# Tuning a minibinder against a TonB family protein

The target, a bacterial TonB family protein: MTSSDDGRPIPYAQVRVMGDSISDWTDDAGAYRLEGLTRGPWRIRVVHPGHDSLDLRVVVPGDRAVRLDVTLAARPGPSVDALSDFEPFQVAYTLPALLNPAEVSHMIQQQYPAELAARGIGGEAVLRLWLDERGRVVRSLLSASSGQAALDSIALSISEQMRFRPAKNRDQMVRVIVRIPVLFTVPDSVRRAGRPGPPG

The starting minibinder, 79 residues long: MIRLIFRVPAKGNGVDFGFYALNELKKQYPDLIITGMMDDMVDKIFEIEVEVKAEKEERLNIKNQFFEFFRKAYKKASQ

Structure prediction before any mutation:
């Protein structure tokens, strides 16, 4: 989904099926997916605060996904300073951020089982981490498996060494949950050499 | 009490617009409380879990009100 003014993606647009509860939000790339539509004609409404709403008709074939690329016209209106408009009503929130990504990447590489790496077997473990007000990981659970129990176990172990900038609501550090990926990809040194790297 | 999860983009001002929308919604539902928050770094979504004193049939209306307040905040930011 893109803006007619500049061709850029439109995030946070709501795409909803008229007469139904099926909806989705566009992501950072302006992409969306509506699931659960049966074969036949449907009416879809697209709503975004900075653009005119758009009503569309689509025919679902029933046996495959249908790609519908949508362009919204920018809504004309007076321009205002977004920051000044929100100061009386704004709740400022700062997201947590991983502080030691290089150290975490190094631990992943060192603990990656050599037999899996040599076979080109990797994956993505997704973790759910409870962060305290200091950005410390106080609990970890596997949210989605990498497909390999050994990799999942390593990801959980590594999460104990993750350090985060705490989440902040205005001036208060707050507890938050993060859902974060741990990627296991074959390192270039293993792929190029076909052998384990030197110790240290 | 019914449990609702609001999902907003975890990028730009999306989280701020989400909290603005909750503050407006709380004016209509004073018993609204936040019961959890999650930063989904995989799907780039921020989730806000709430409990609201309302009937089950009001779920869609409450979600639509949240979106309207969210859209209002975005519209003001874009003017």
């Amino acid at each position: 989904m893109t803006s007619s003014d500049d061709g850029r993606p439109i995030p946070y647009a709501q795409v909803r099926v008229m007469g139904d509860s099926i909806s989705d939000w566009t992501d950072d790339a302006g992409a969306y997916r509506l699931e659960g539509l049966t074969r036949g004609p449907w009416r879809i409404r697209v709503v975004h605060p900075g653009h005119d709403s758009l009503d569309l008709r689509v025919v679902v074939p029933g046996d495959r996904a249908v790609r519908l690329d949508v362009t919204l016209a920018a809504r004309p209106g007076p321009s205002v300073d977004a920051l000044s408009d929100f100061e009386p009503f704004q709740v400022a929130y700062t997201l947590p951020a991983l502080l030691n990504p290089a150290e975490v990447s190094h631990m992943i590489q060192q603990q990656y089982p050599a037999e899996l790496a040599a076979r080109g077997i990797g994956g993505e473990a997704v973790l759910r981490l409870w962060l305290d007000e200091r950005g410390r990981v106080v609990r970890s659970l596997l949210s989605a498996s990498s497909g390999q129990a050994a990799l999942d176990s390593i990801a959980l172990s590594i999460s104990e060494q993750m350090r985060f900038r705490p989440a902040k609501n205005r001036d208060q550090m707050v507890r938050v949950i993060v859902r974060i990926p741990v990627l296991f990809t074959v390192p270039d040194s293993v792929r190029r050499a076909g052998r384990p790297g030197p110790p240290g | 009490m019914i449990r609702l999860i609001f999902r907003v983009p975890a990028k730009g001002n999306g989280v701020d617009f989400g909290f603005y929308a909750l503050n407006e919604l709380k004016k209509q539902y004073p018993d609204l409380i936040i019961t959890g928050m999650m930063d989904d770094m995989v799907d780039k979504i921020f989730e806000i879990e709430v409990e609201v004193k309302a009937e089950k049939e009001e779920r869609l209306n409450i979600k639509n009100q949240f979106f309207e307040f969210f859209r209002k905040a975005y519209k003001k930011a874009s003017q």

The site centres on a target strand bearing Ile177 and Arg179, which pairs with the binder's second strand through backbone hydrogen bonds. The binder's first helix lies against target Phe89 and Tyr93, and its second helix reaches target Tyr12, Trp25 and Phe86.

All structures and binding effects described here are computed, not measured. Each trial mutates the parent sequence, meaning the best binder design up to that point.

## 1. Positions 37 and 41

Would glutamine in place of Met37 and tyrosine in place of Tyr41's neighbour-free starting residue, Met41, improve the binder?

Yes, a large improvement is predicted, and both mutations carry forward. On the pairing strand, Gln37 adds a hydrogen bond to target Tyr93. In the following loop, Tyr41 keeps methionine's contacts with target Val178 and Ile180 and hydrogen-bonds to the backbone of target Pro96. The binder shifts, bringing its second helix against target Pro78 and Leu83. Adding hydrogen bonds while keeping most of the packing probably helps, though neither mutation can be credited alone.

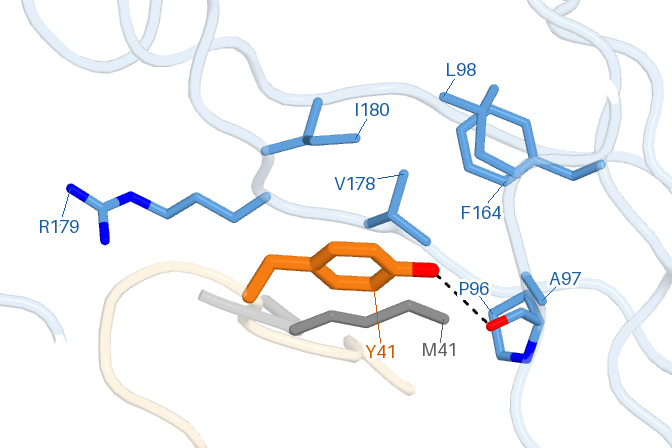
Tyrosine in place of Met41 near target Pro96, Val178 and Ile180, with the old side chain gray, the new one orange and target residues blue. These views use one predicted model apiece and draw its polar contacts as dashes; a bond that most other predictions lack is treated as absent in the text.

## 2. Positions 39 and 72

Do alanine in place of Asp39 and leucine in place of Lys72 make a better or a worse binder?

A better one, by prediction, and both join the parent sequence. Ala39 gives up contact with target Leu95 and Pro96 but preserves the strand pairing. On the second helix, Leu72 trades lysine's hydrogen bonds to the target backbone for contact with target Leu83, still touching target Val80. Removing charges from these nonpolar surroundings may explain the gain.

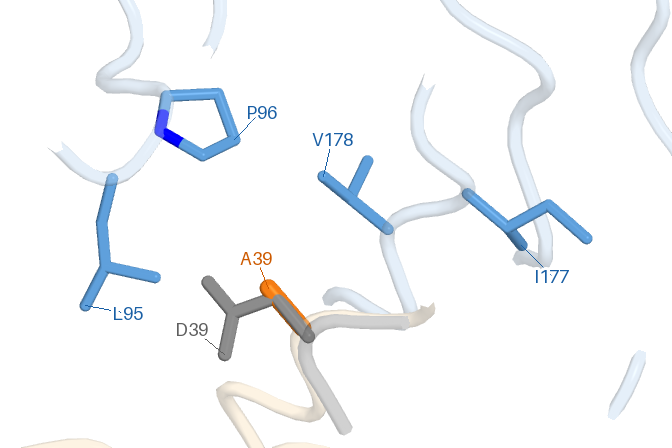
Alanine in place of Asp39, beside target Leu95, Pro96, Ile177 and Val178.

## 3. Positions 9 and 42

How would methionine in place of Pro9 and glutamate in place of Val42 change engagement with the target?

Predicted engagement weakens greatly. In the parent sequence, Pro9 on the first strand touches target Tyr12 and Trp25, while loop residue Val42 nestles against target Val126, Arg179, Ile180 and Pro181. The variant cannot be placed reliably, so its contacts are unknown, but a carboxylate plausibly suits valine's largely hydrophobic patch poorly.

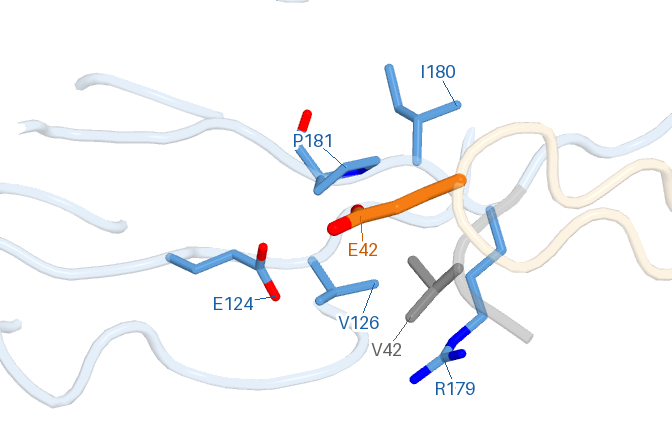
Glutamate in place of Val42, overlaid on the parent's pose near target Val126, Ile180 and Pro181.

## 4. Positions 19 and 67

With tyrosine in place of Phe19 and leucine in place of Phe67, is binding tighter or looser?

Looser, as modelled. Tyr19 on the first helix meets target Tyr93 just as phenylalanine does. On the second helix, Phe67 touches target His48 and Pro49, whereas Leu67 reaches only the proline. The lost ring may be responsible, although the added hydroxyl at position 19 could also carry a cost.

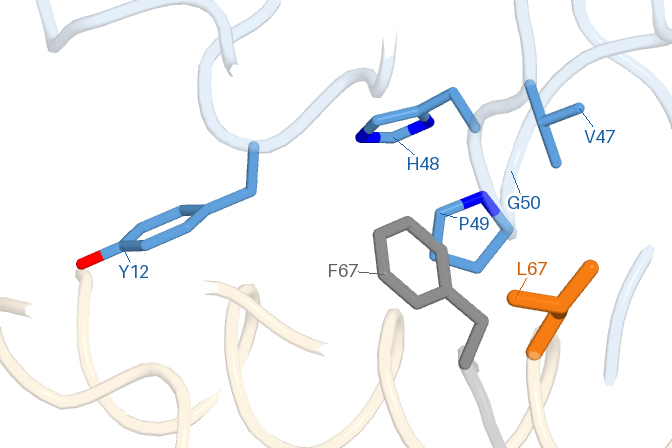
Leucine in place of Phe67, near target His48 and Pro49.

## 5. Positions 8 and 15

Would leucine in place of both Val8 and Val15 improve on the parent sequence?

No, the prediction is a setback. Position 8 on the first strand loses its faint contact with target Trp25, while Leu15 on the first helix keeps target Tyr93 and adds target Leu95. The binder moves, rearranging its second helix's contacts. These changes do not clearly explain the result.

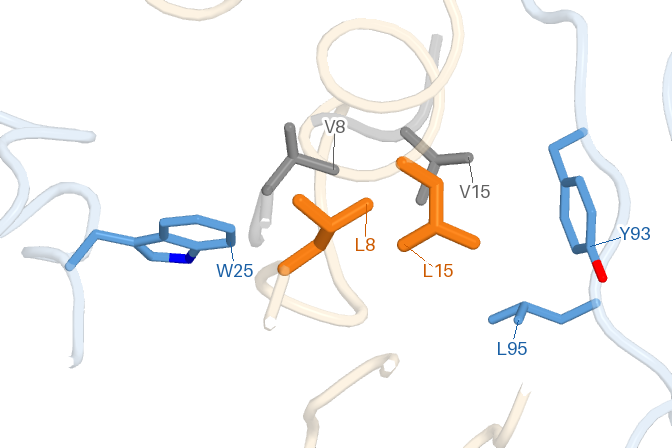
Leucine in place of Val8 and Val15, with target Trp25, Tyr93 and Leu95.

## 6. Positions 40 and 63

Is the binder better or worse with glutamine in place of Asp40 and methionine in place of Lys63?

It is predicted to be far worse. Asp40 on the pairing strand forms a salt bridge with target Arg179, while Lys63 on the second helix has no lasting target contact. No dependable complex emerges for the variant. Neutral glutamine cannot supply that salt bridge, making it the likelier cause.

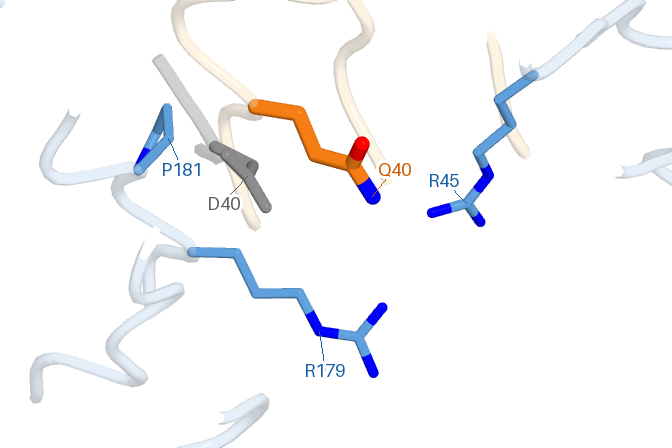
Glutamine in place of Asp40, near target Arg45, Arg179 and Pro181.

## 7. Positions 17 and 19

What happens to engagement with lysine in place of Phe17 and proline in place of Phe19?

Computed engagement drops sharply. The two first-helix phenylalanines rest against target Phe89 and Tyr93, respectively, and the variant's position on the target is uncertain. Both mutations remove aromatic surface, and proline may also disrupt the helix because it lacks a backbone amide hydrogen.

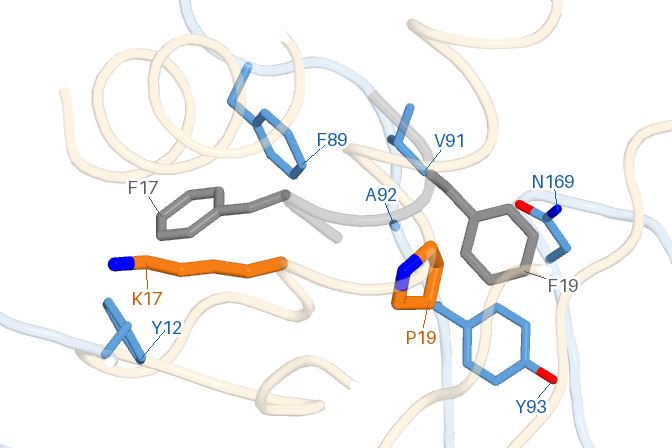
Lysine in place of Phe17 and proline in place of Phe19, overlaid on the parent's pose near target Phe89 and Tyr93.

## 8. Positions 10 and 16

Do isoleucine in place of Ala10 and serine in place of Asp16 tighten or loosen binding?

They are predicted to tighten it, and both enter the parent sequence. Loop residue Ile10 packs against target Leu95, which alanine only grazes. On the first helix, Ser16 lets go of target Val91 but retains contact with target Phe89 and the hydrogen bond to the backbone of target Tyr93. Binder aromatics also gain contacts with target Val91, Asn169 and Val176. Fuller packing and less charge beside nonpolar residues may both contribute.

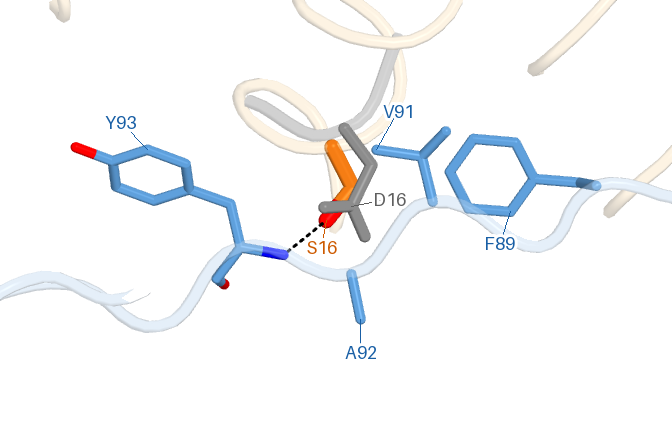
Serine in place of Asp16, beside target Phe89, Val91 and Tyr93.

## 9. Positions 13 and 39

Would switching to glutamine in place of Asn13 and isoleucine in place of Ala39 be an improvement?

No, a setback is expected. Loop position 13 only brushes the target either way. Ile39 keeps the strand pairing and adds contacts with target Leu95, Pro96, Val176 and Val178, but the binder shifts and its Phe46 loses target Leu95 and Val176. Isoleucine seems to compete for space that a neighbour already uses.

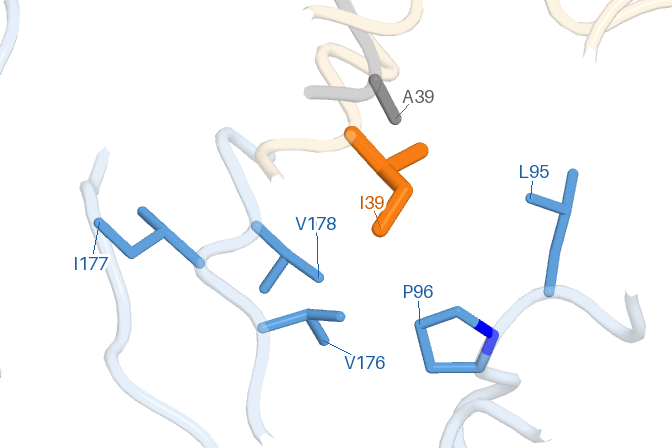
Isoleucine in place of Ala39, among target Leu95, Pro96, Val176 and Val178.

## 10. Positions 38 and 41

Do leucine in place of Met38 and lysine in place of Tyr41 give a better or a worse binder?

A much worse one, by prediction. Met38 on the pairing strand lies against target Ile177, and Tyr41 links target Pro96, Val178 and Ile180. The variant has no trustworthy placement. Lysine's charge probably fits poorly on tyrosine's hydrophobic surface, though leucine may share the blame.

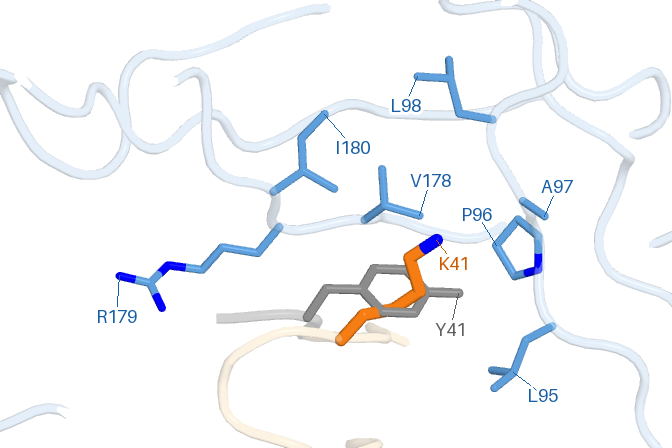
Lysine in place of Tyr41, overlaid on the parent's pose near target Pro96, Val178 and Ile180.

## 11. Positions 11 and 39

How do glutamine in place of Lys11 and arginine in place of Ala39 affect engagement?

They greatly weaken modelled engagement. Loop residue Gln11 loses lysine's contact with target Trp25. Arg39 keeps the strand pairing, touches target Leu95 and Pro96 and hydrogen-bonds to the latter's backbone, yet the binder adopts a different pose. Again, a larger residue at position 39 may cost more than its contacts return.

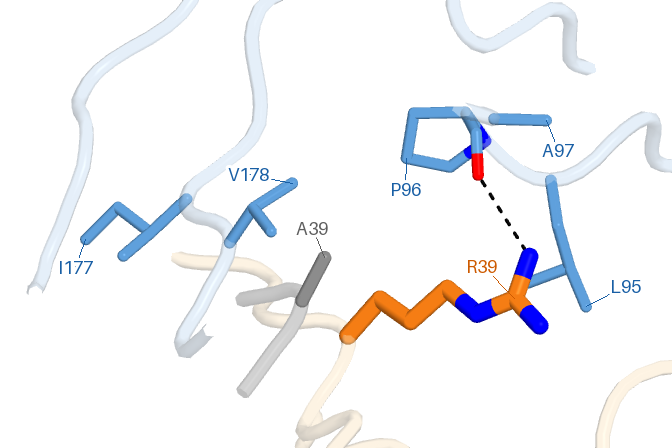
Arginine in place of Ala39, near target Leu95, Pro96 and Val178.

## 12. Positions 65 and 76

Is binding tighter or looser with isoleucine in place of Gln65 and proline in place of Lys76?

Predicted binding is looser. On the second helix, Gln65 touches target Pro78 and Lys76 touches target Phe86, and neither replacement holds a steady contact. The binder shifts, and its Tyr74 loses a hydrogen bond to target Asp28. Proline may additionally fray the helix end.

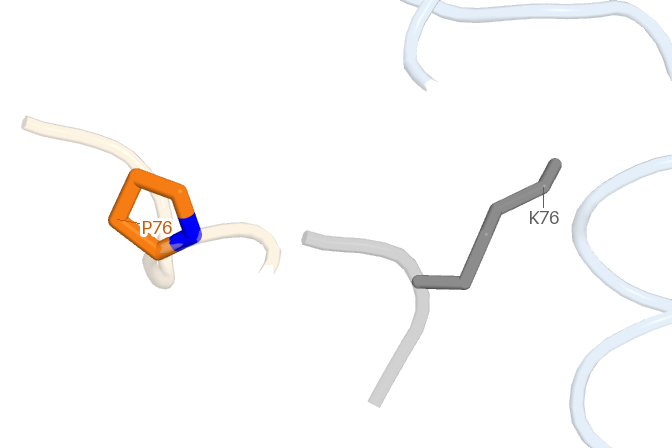
Proline in place of Lys76, with the parent overlaid on the variant's pose and no target residue near enough to draw.

## 13. Positions 64 and 74

Would aspartate in place of Asn64 and valine in place of Tyr74 improve the binder?

No, the predicted change is lateral, so the parent sequence stays. On the second helix, Asp64 loses a hydrogen bond to the backbone of target Arg75. Val74 keeps target Tyr12 but gives up target Pro11 and the hydrogen bond to target Asp28. The binder resettles, and new contacts with target Val80, Leu83 and Val91 may compensate.

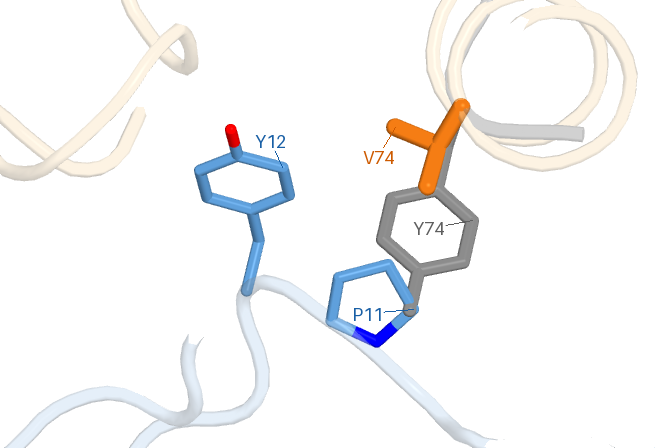
Valine in place of Tyr74 near target Pro11 and Tyr12, with the parent overlaid on the variant's pose.

## 14. Positions 8 and 42

Does phenylalanine in place of both Val8 and Val42 make the binder better or worse?

Worse, as computed. Phe8, like valine, only skims target Trp25. Phe42 retains target Val126 and Pro181 and gains a backbone hydrogen bond with target Arg179, but no longer packs against that arginine or target Ile180. The binder shifts, suggesting that the ring is too bulky for valine's place.

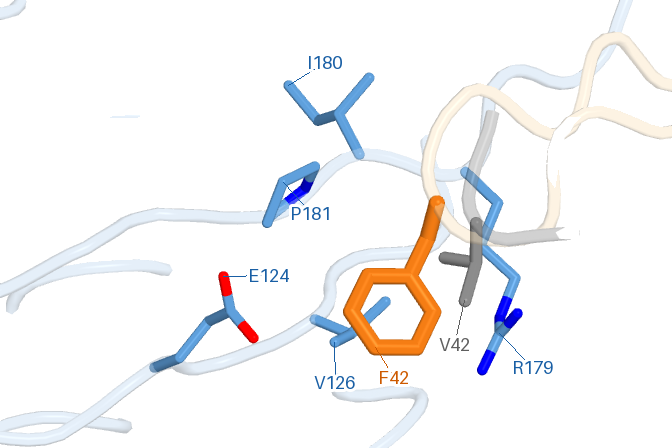
Phenylalanine in place of Val42, near target Val126, Arg179, Ile180 and Pro181.

## 15. Positions 23 and 73

How would glutamine in place of Asn23 and tyrosine in place of Ala73 alter engagement?

Predicted engagement stays about the same, and neither mutation is kept. On the first helix, Gln23 turns glancing contact into hydrogen bonds with target Glu87 and Arg170. On the second, Tyr73 exchanges target Phe89 for target Phe86 and bonds to the backbone of target Glu87. As the binder moves, its Tyr20 and Tyr74 lose interactions, perhaps cancelling the gains.

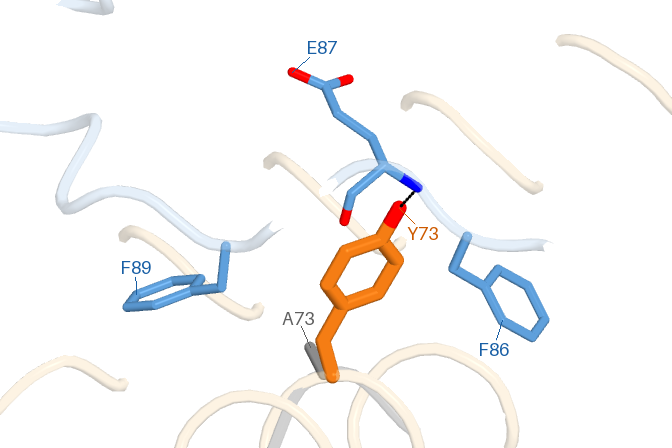
Tyrosine in place of Ala73 near target Phe86, Glu87 and Phe89, with the parent overlaid on the variant's pose.

## 16. Positions 41 and 43

With glycine in place of Tyr41 and asparagine in place of Asp43, is binding tighter or looser?

Far looser, by prediction. Gly41 retains only the backbone hydrogen bond to target Arg179. In the same loop, Asn43 loses aspartate's salt bridge to that arginine and its backbone hydrogen bond to target Gln14. The binder shifts, and its Pro9 leaves target Tyr12 and Trp25. Losing packing and charge pairing together probably unseats the loop.

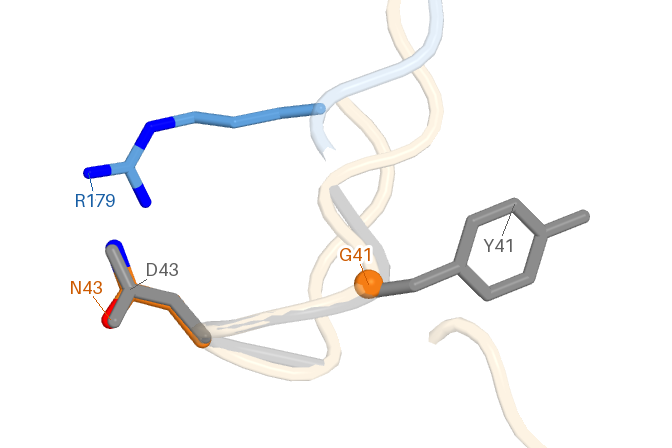
Glycine in place of Tyr41 and asparagine in place of Asp43 near target Arg179, with the parent overlaid on the variant's pose.

## What the target favors

The best design comes from trial 8, includes the mutations of trials 1 and 2, and is predicted to be far better than the start: MIRLIFRVPIKGNGVSFGFYALNELKKQYPDLIITGQMADYVDKIFEIEVEVKAEKEERLNIKNQFFEFFRLAYKKASQ

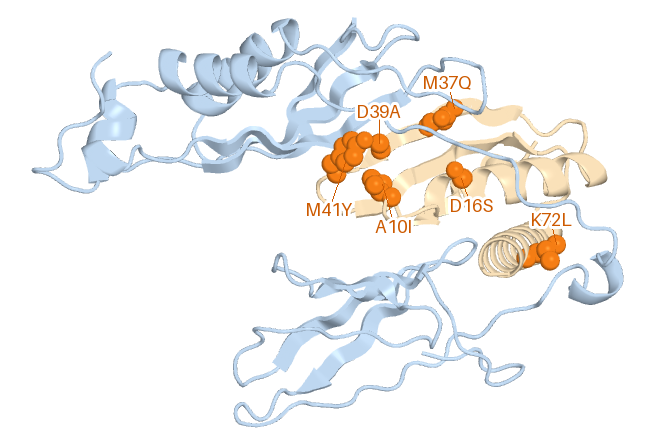
The final complex, with the target pale blue, the binder pale orange and side chains that differ from the start as orange spheres.

Because the mutations come in pairs, preferences at single positions are inferences. The predictions favor a binder strand paired with target Ile177 and Arg179, with binder Asp40 and Asp43 matching the arginine's charge. Nearby on the binder, they favor a hydrogen-bonding glutamine at 37, a small alanine at 39, a tyrosine that both packs and hydrogen-bonds at 41, and a compact hydrophobic residue at 42.

Along the target stretch from Leu83 to Leu95, they favor nonpolar binder residues at 10 and 72, aromatics at 17 and 19, and a small, neutral hydrogen-bonding residue at 16. The binder's Phe67, Gln65 and Lys76 also appear worth keeping, while positions 23, 64, 73 and 74 look more tolerant.

The predictions argue against bulk at binder positions 39 and 42, charge at 41 and 42, neutralizing the aspartates at 40 and 43, and proline in the helices. Extra contacts appear to offer little when they displace existing ones.